The target was ferredoxin, with this sequence: MLVVTLQRDKCIGCNYCAELCPELFRMSKKDGKTVLLKSRDRKGFHTINTNEIHTYEAEQAKKACPVNIISVKTV

The starting nanobody, numbered sequentially rather than by an antibody scheme: EVQLVESGGGLVQPGRSLTLSCAASGFTVSDYVVGWYRQAPGKQRELVAVIYRERTVQADSVKGRFTISRDNAKNSIYLQMNSLRPEDTALYYCAAFDRRELGYYWGQGTQVTVSS

All structures and effects described here were computed, and none was measured in an experiment.

## Trial 1

Y52V with R55V was predicted to be deleterious relative to the starting design, which remained the baseline. In the binder's CDR2, Y52 had rested on target G13 and C14, while R55 touched target I12 and K33 and hydrogen-bonded to the D31 backbone. Valines may have been too short to replace them, but the variant could not be placed reliably.

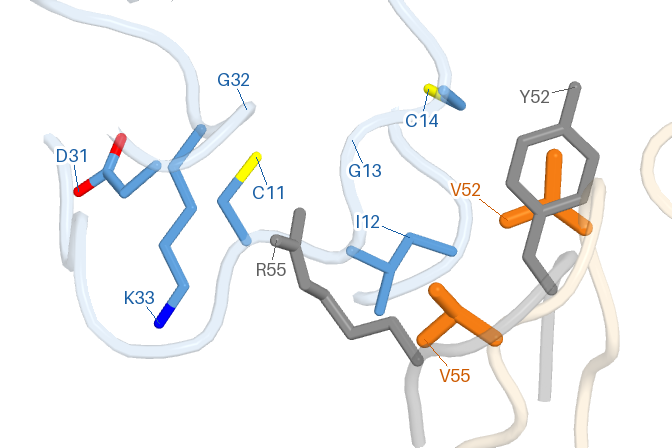
Y52V and R55V near target I12, G13, C14 and D31, with old side chains gray, new ones orange and target residues blue. Each close-up shows one of several predicted models, with close polar atoms joined by dashes; the text follows the consensus of the predictions, so the two can differ.

## Trial 2

R55F with F97L was also predicted to be deleterious and was dropped. F97 in CDR3 had lain against target Y16, A64 and P66, a surface that leucine might cover less well. No dependable pose emerged, so its effect could not be separated from the loss of R55.

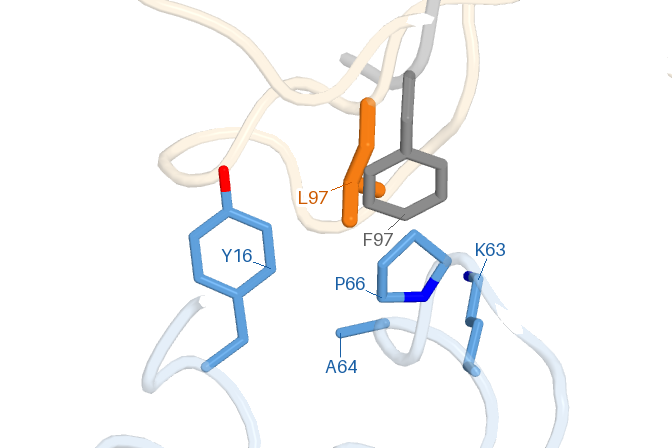
F97L beside target Y16, K63, A64 and P66.

## Trial 3

R55S with R99K was predicted to be neutral, leaving the baseline unchanged. S55 gave up the arginine's hydrogen bond and only grazed target I12. In CDR3, K99 preserved both the contact with target Y16 and the salt bridge to E19. The R55 contacts therefore seemed dispensable in this setting.

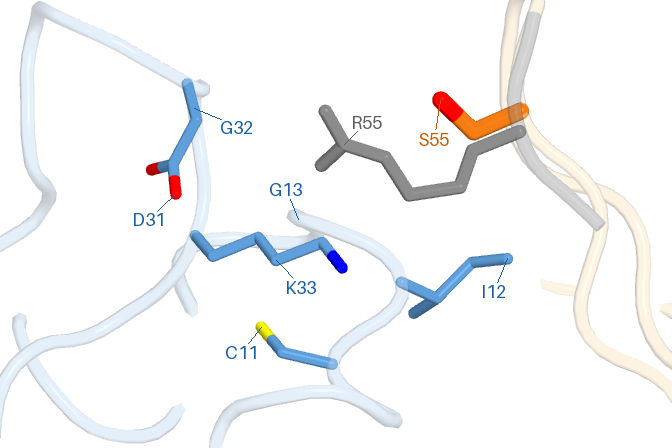
R55S near target I12, D31 and K33.

## Trial 4

The pair V33S and Y104L was predicted to be deleterious and was not kept. V33 in CDR1 had sat against target P66, which Y104 in CDR3 just brushed. Polar serine is plausibly a poorer partner for a proline ring, although the modelled complex was too uncertain to confirm this.

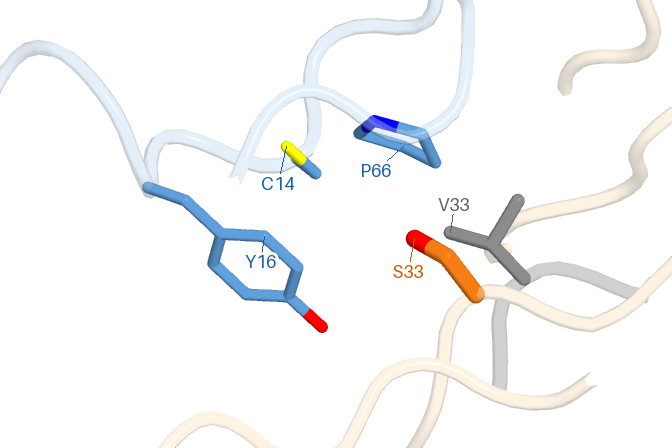
V33S near target C14, Y16 and P66.

## Trial 5

V50A with F97W was predicted to be strongly beneficial, and both edits entered the baseline. W97 retained target Y16, A64 and P66 and added C65, while binder Y104 settled onto P66. In CDR2, A50 only skimmed target I12, where valine had packed, and binder V57 lost target V67. The larger indole probably filled its site better, though the alanine may also have helped by making room.

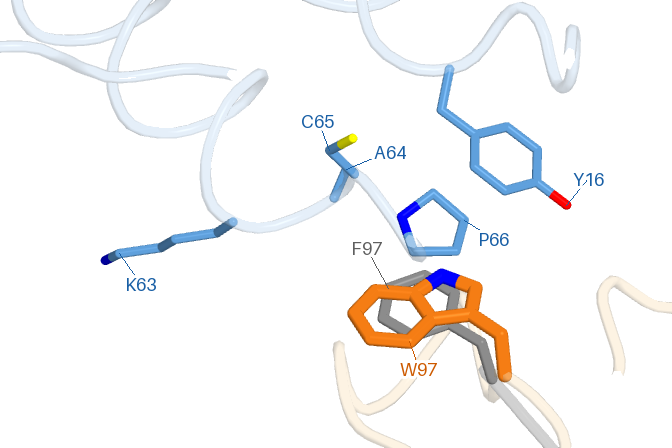
F97W beside target Y16, A64, C65 and P66.

## Trial 6

W97V with L102K was predicted to be strongly deleterious and was discarded. V97 still met target Y16 and P66 but no longer reached A64 or C65. Residue 102, also in CDR3, left A64 for target L20 and a hydrogen bond from its own backbone to Y16. These new contacts apparently could not make up for uncovering A64.

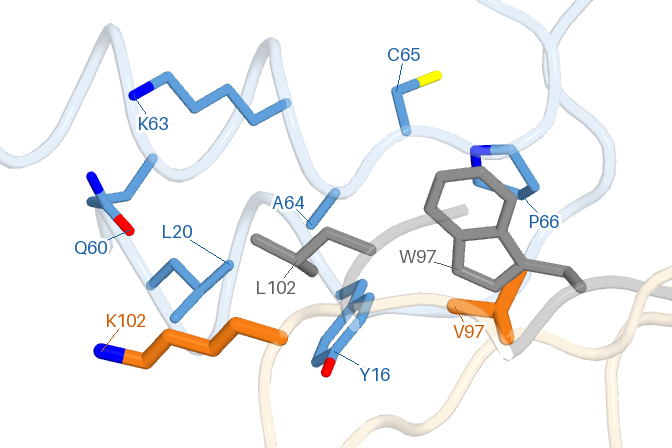
W97V and L102K near target Y16, L20, A64 and P66.

## Trial 7

Combining W97I and Y104V was predicted to be highly deleterious, so the baseline stood. Like valine, I97 reached only target Y16 and P66. Y104 had packed against P66 and hydrogen-bonded to its backbone, whereas V104 found no lasting partner. Both branched side chains probably lacked the reach of the aromatics they replaced.

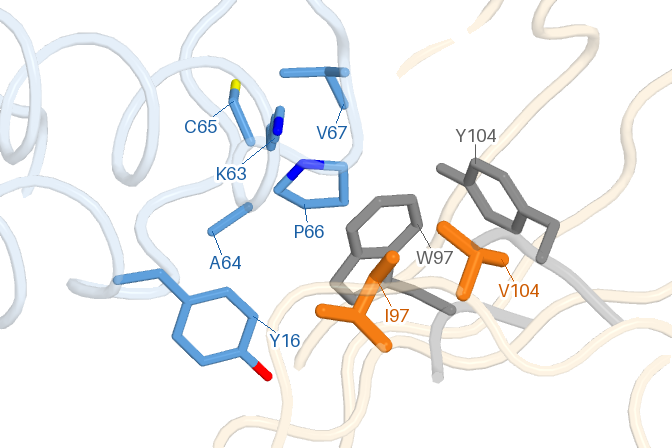
W97I and Y104V near target Y16, A64, C65 and P66.

## Trial 8

V57M with Y104L was predicted to be strongly deleterious and was rejected. In CDR2, M57 traded target K10 and I12 for V67, and L104 made no stable contact. Binder Y37 also lost its hydrogen bond to the target P66 backbone, and W97 lost target Y16 and A64, suggesting that the disturbance spread beyond the edited sites.

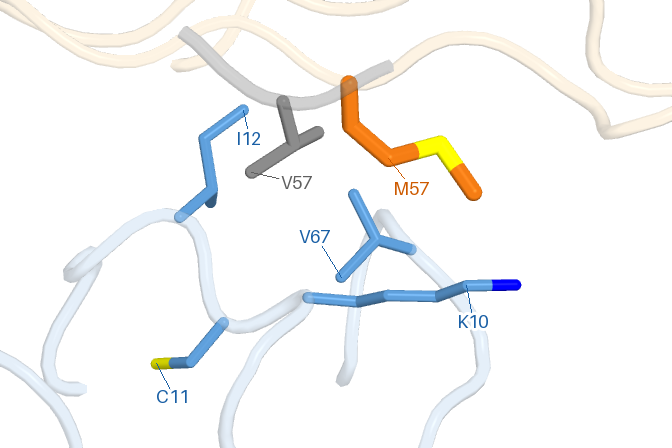
V57M near target K10, I12 and V67.

## Trial 9

R55K with L102F was predicted to be beneficial and became the baseline. K55 kept the arginine's contacts with target I12 and G32 and its bond to the D31 backbone, without the close approach to positively charged target K33. F102 touched target L20 and K63 as well as A64. Less repulsion, broader packing or both could explain the gain.

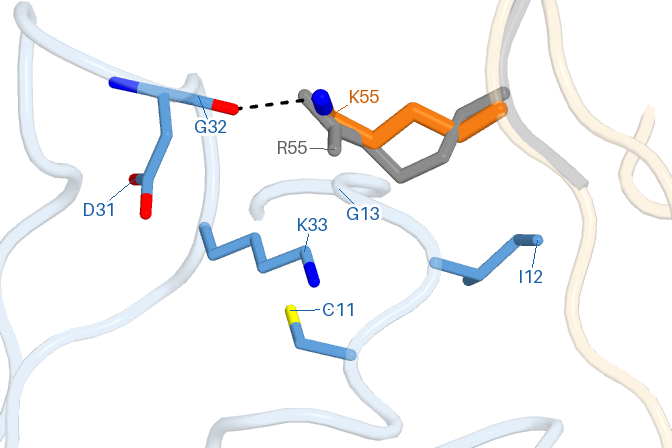
R55K beside target I12, D31, G32 and K33.

## Trial 10

The reversions K55R and W97F were predicted to be strongly deleterious and were not carried forward. R55 again put its charge near target K33, F97 lost target C65, and binder V57 lost target K10. This agreed with trials 5 and 9, without showing which reversion cost more.

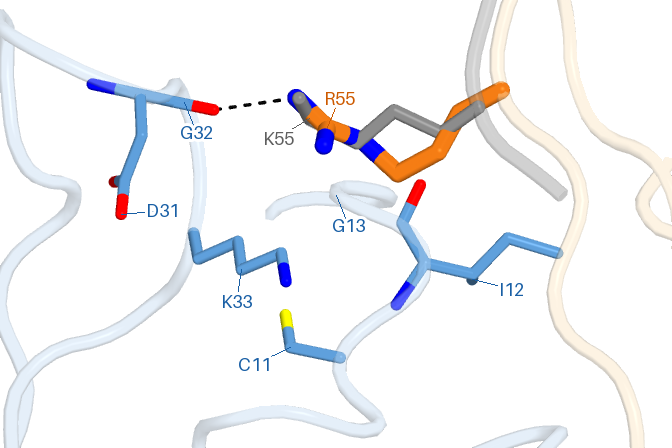
K55R beside target I12, D31, G32 and K33.

## Trial 11

V33T with F102G was predicted to be severely deleterious and was set aside. V33 had contacted target I12 and P66, and F102 had covered target L20, K63 and A64. Adding a hydroxyl at one nonpolar site and removing the ring at the other may have weakened both, but there was no trustworthy pose to inspect.

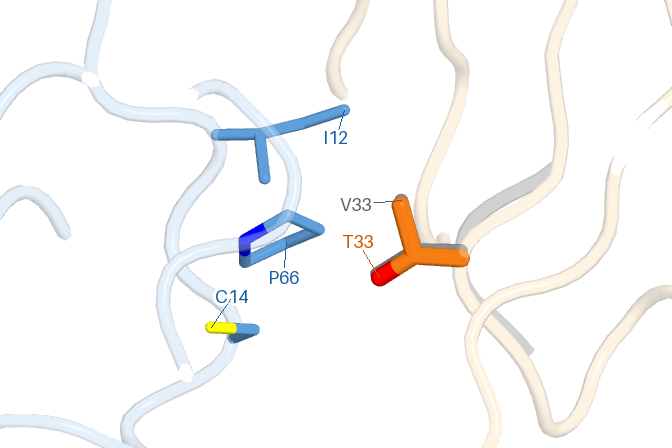
V33T near target I12, C14 and P66.

## Trial 12

Y52V with R99K was predicted to be strongly deleterious, and the baseline held. V52 kept target I12 and C14 but lost G13, while K99 kept target Y16 without the E19 salt bridge. Among other shifts, binder V33 and L47 lost target P66 and V67, respectively. Since R99K had been part of a neutral pair in trial 3, losing the tyrosine was the likelier cause.

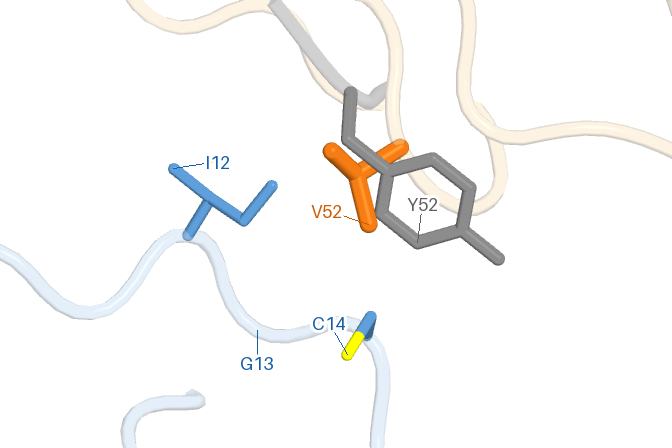
Y52V beside target I12, G13 and C14.

## Trial 13

Together, K55L and Y104R were predicted to be highly deleterious, and the variant was dropped. L55 lay against target I12 and K33 without a hydrogen bond to D31. R104 made only glancing contact with target P66 and N68, and binder W97 lost target C65. A flexible, charged side chain may have been a poor substitute for tyrosine against the proline.

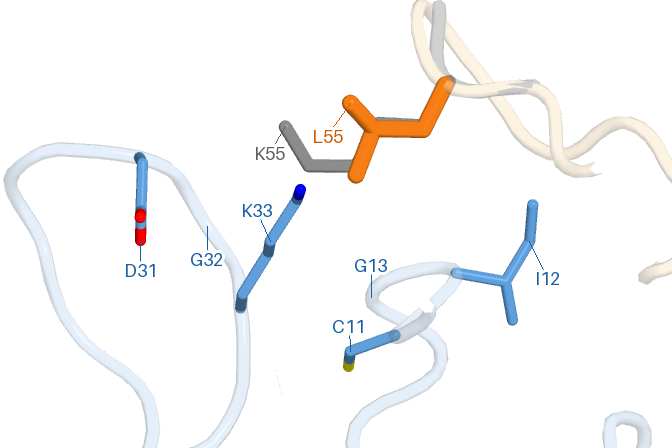
K55L near target I12, D31 and K33.

## Trial 14

A50R with I51L was predicted to be strongly deleterious and was not retained. Both original CDR2 residues had lightly touched target I12. The nanobody now adopted a different pose, in which R50 contacted target P22, bonded to the L20 backbone and paired with E57, while L51 had no steady partner. Arginine probably did not fit the original interface.

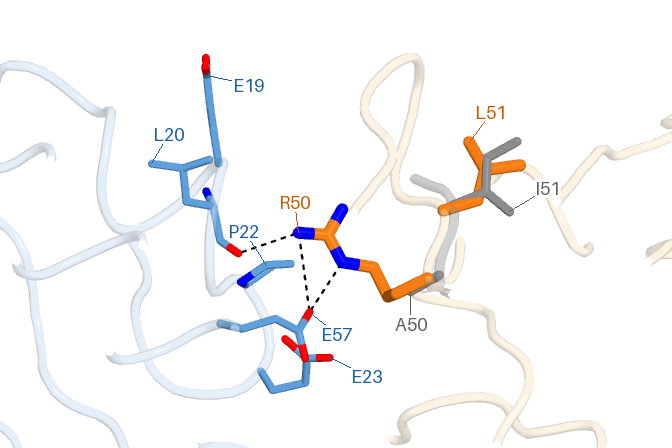
A50R and I51L near target L20, P22 and E57, with the old binder laid onto the new pose.

## Trial 15

K55L with R99I was predicted to be beneficial, and both edits joined the baseline. L55 packed against target I12 and K33, giving up the D31 bond. I99 lost the salt bridge to target E19 but kept Y16 and added A64, whose backbone gained a hydrogen bond from binder W97. Nonpolar packing and the new bond apparently outweighed the lost polar contacts. The result also pointed to Y104R as the main liability in trial 13.

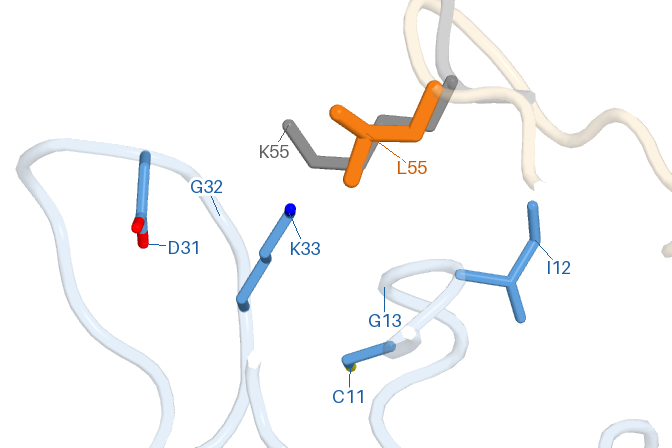
K55L beside target I12, D31, G32 and K33.

## Trial 16

L55S with F102N was predicted to be severely deleterious and was discarded. L55 had covered target I12 and K33, and F102 had covered target K63 and A64. Small polar groups would be expected to pack poorly at those sites, though the variant gave no reliable binding geometry.

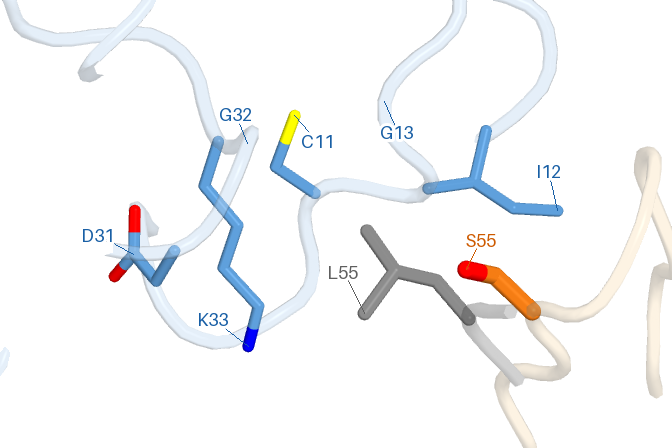
L55S near target I12, D31 and K33.

## Trial 17

Y52W with I99V was predicted to be deleterious, leaving the baseline in place. W52 held target I12 and G13 but lost C14, while V99 still touched target Y16 and A64. The indole may have fitted this loop less well than tyrosine, although the smaller valine could also have contributed.

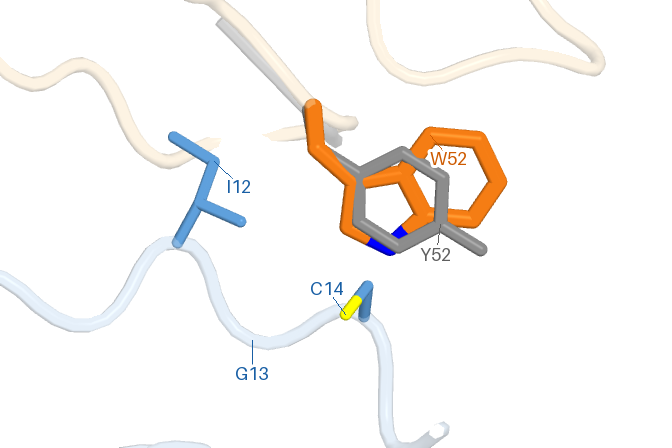
Y52W beside target I12, G13 and C14.

## Trial 18

L55S with V57D was predicted to be strongly deleterious and was rejected. D57 formed a salt bridge with target K10 but left I12, S55 lost target K33, and binder Y37 lost its bond to target P66. The added charge pair seemingly did not repay those losses.

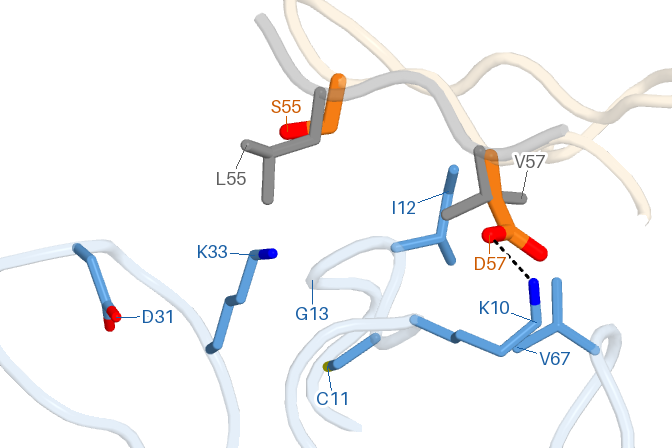
V57D and L55S near target K10, I12, K33 and V67.

## The final design and what the predictions favored

The best design came from trial 15. It carried V50A, R55L, F97W, R99I and L102F, a set predicted to be strongly beneficial relative to the start.

Its sequence was: EVQLVESGGGLVQPGRSLTLSCAASGFTVSDYVVGWYRQAPGKQRELVAAIYRELTVQADSVKGRFTISRDNAKNSIYLQMNSLRPEDTALYYCAAWDIREFGYYWGQGTQVTVSS

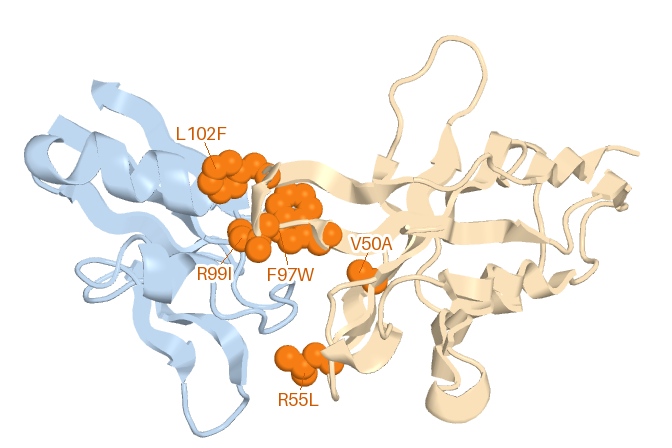
The final complex, with the target pale blue, the binder pale orange and side chains that differ from the start as orange spheres.

The predictions favored aromatic cover over target Y16 and the stretch from K63 to P66. Binder W97, F102 and Y104 supplied it, with nonpolar I99 alongside, while W97, Y104 and framework Y37 hydrogen-bonded to the target backbone. Around target I12, the preferred binder residues were tyrosine at 52, leucine at 55, valines at 33 and 57, and a small residue at 50. Framework L47 met target V67 and D60 paired with target K10, though these two and Y37 were never varied.

Because edits came in pairs, preferences at single positions remained inferences. The predictions argued against shrinking the binder's interface aromatics, enlarging Y52, putting a bulky charged residue at 50, or making 33, 57 or 102 polar. Variants that gained a salt bridge at the expense of existing packing fared poorly.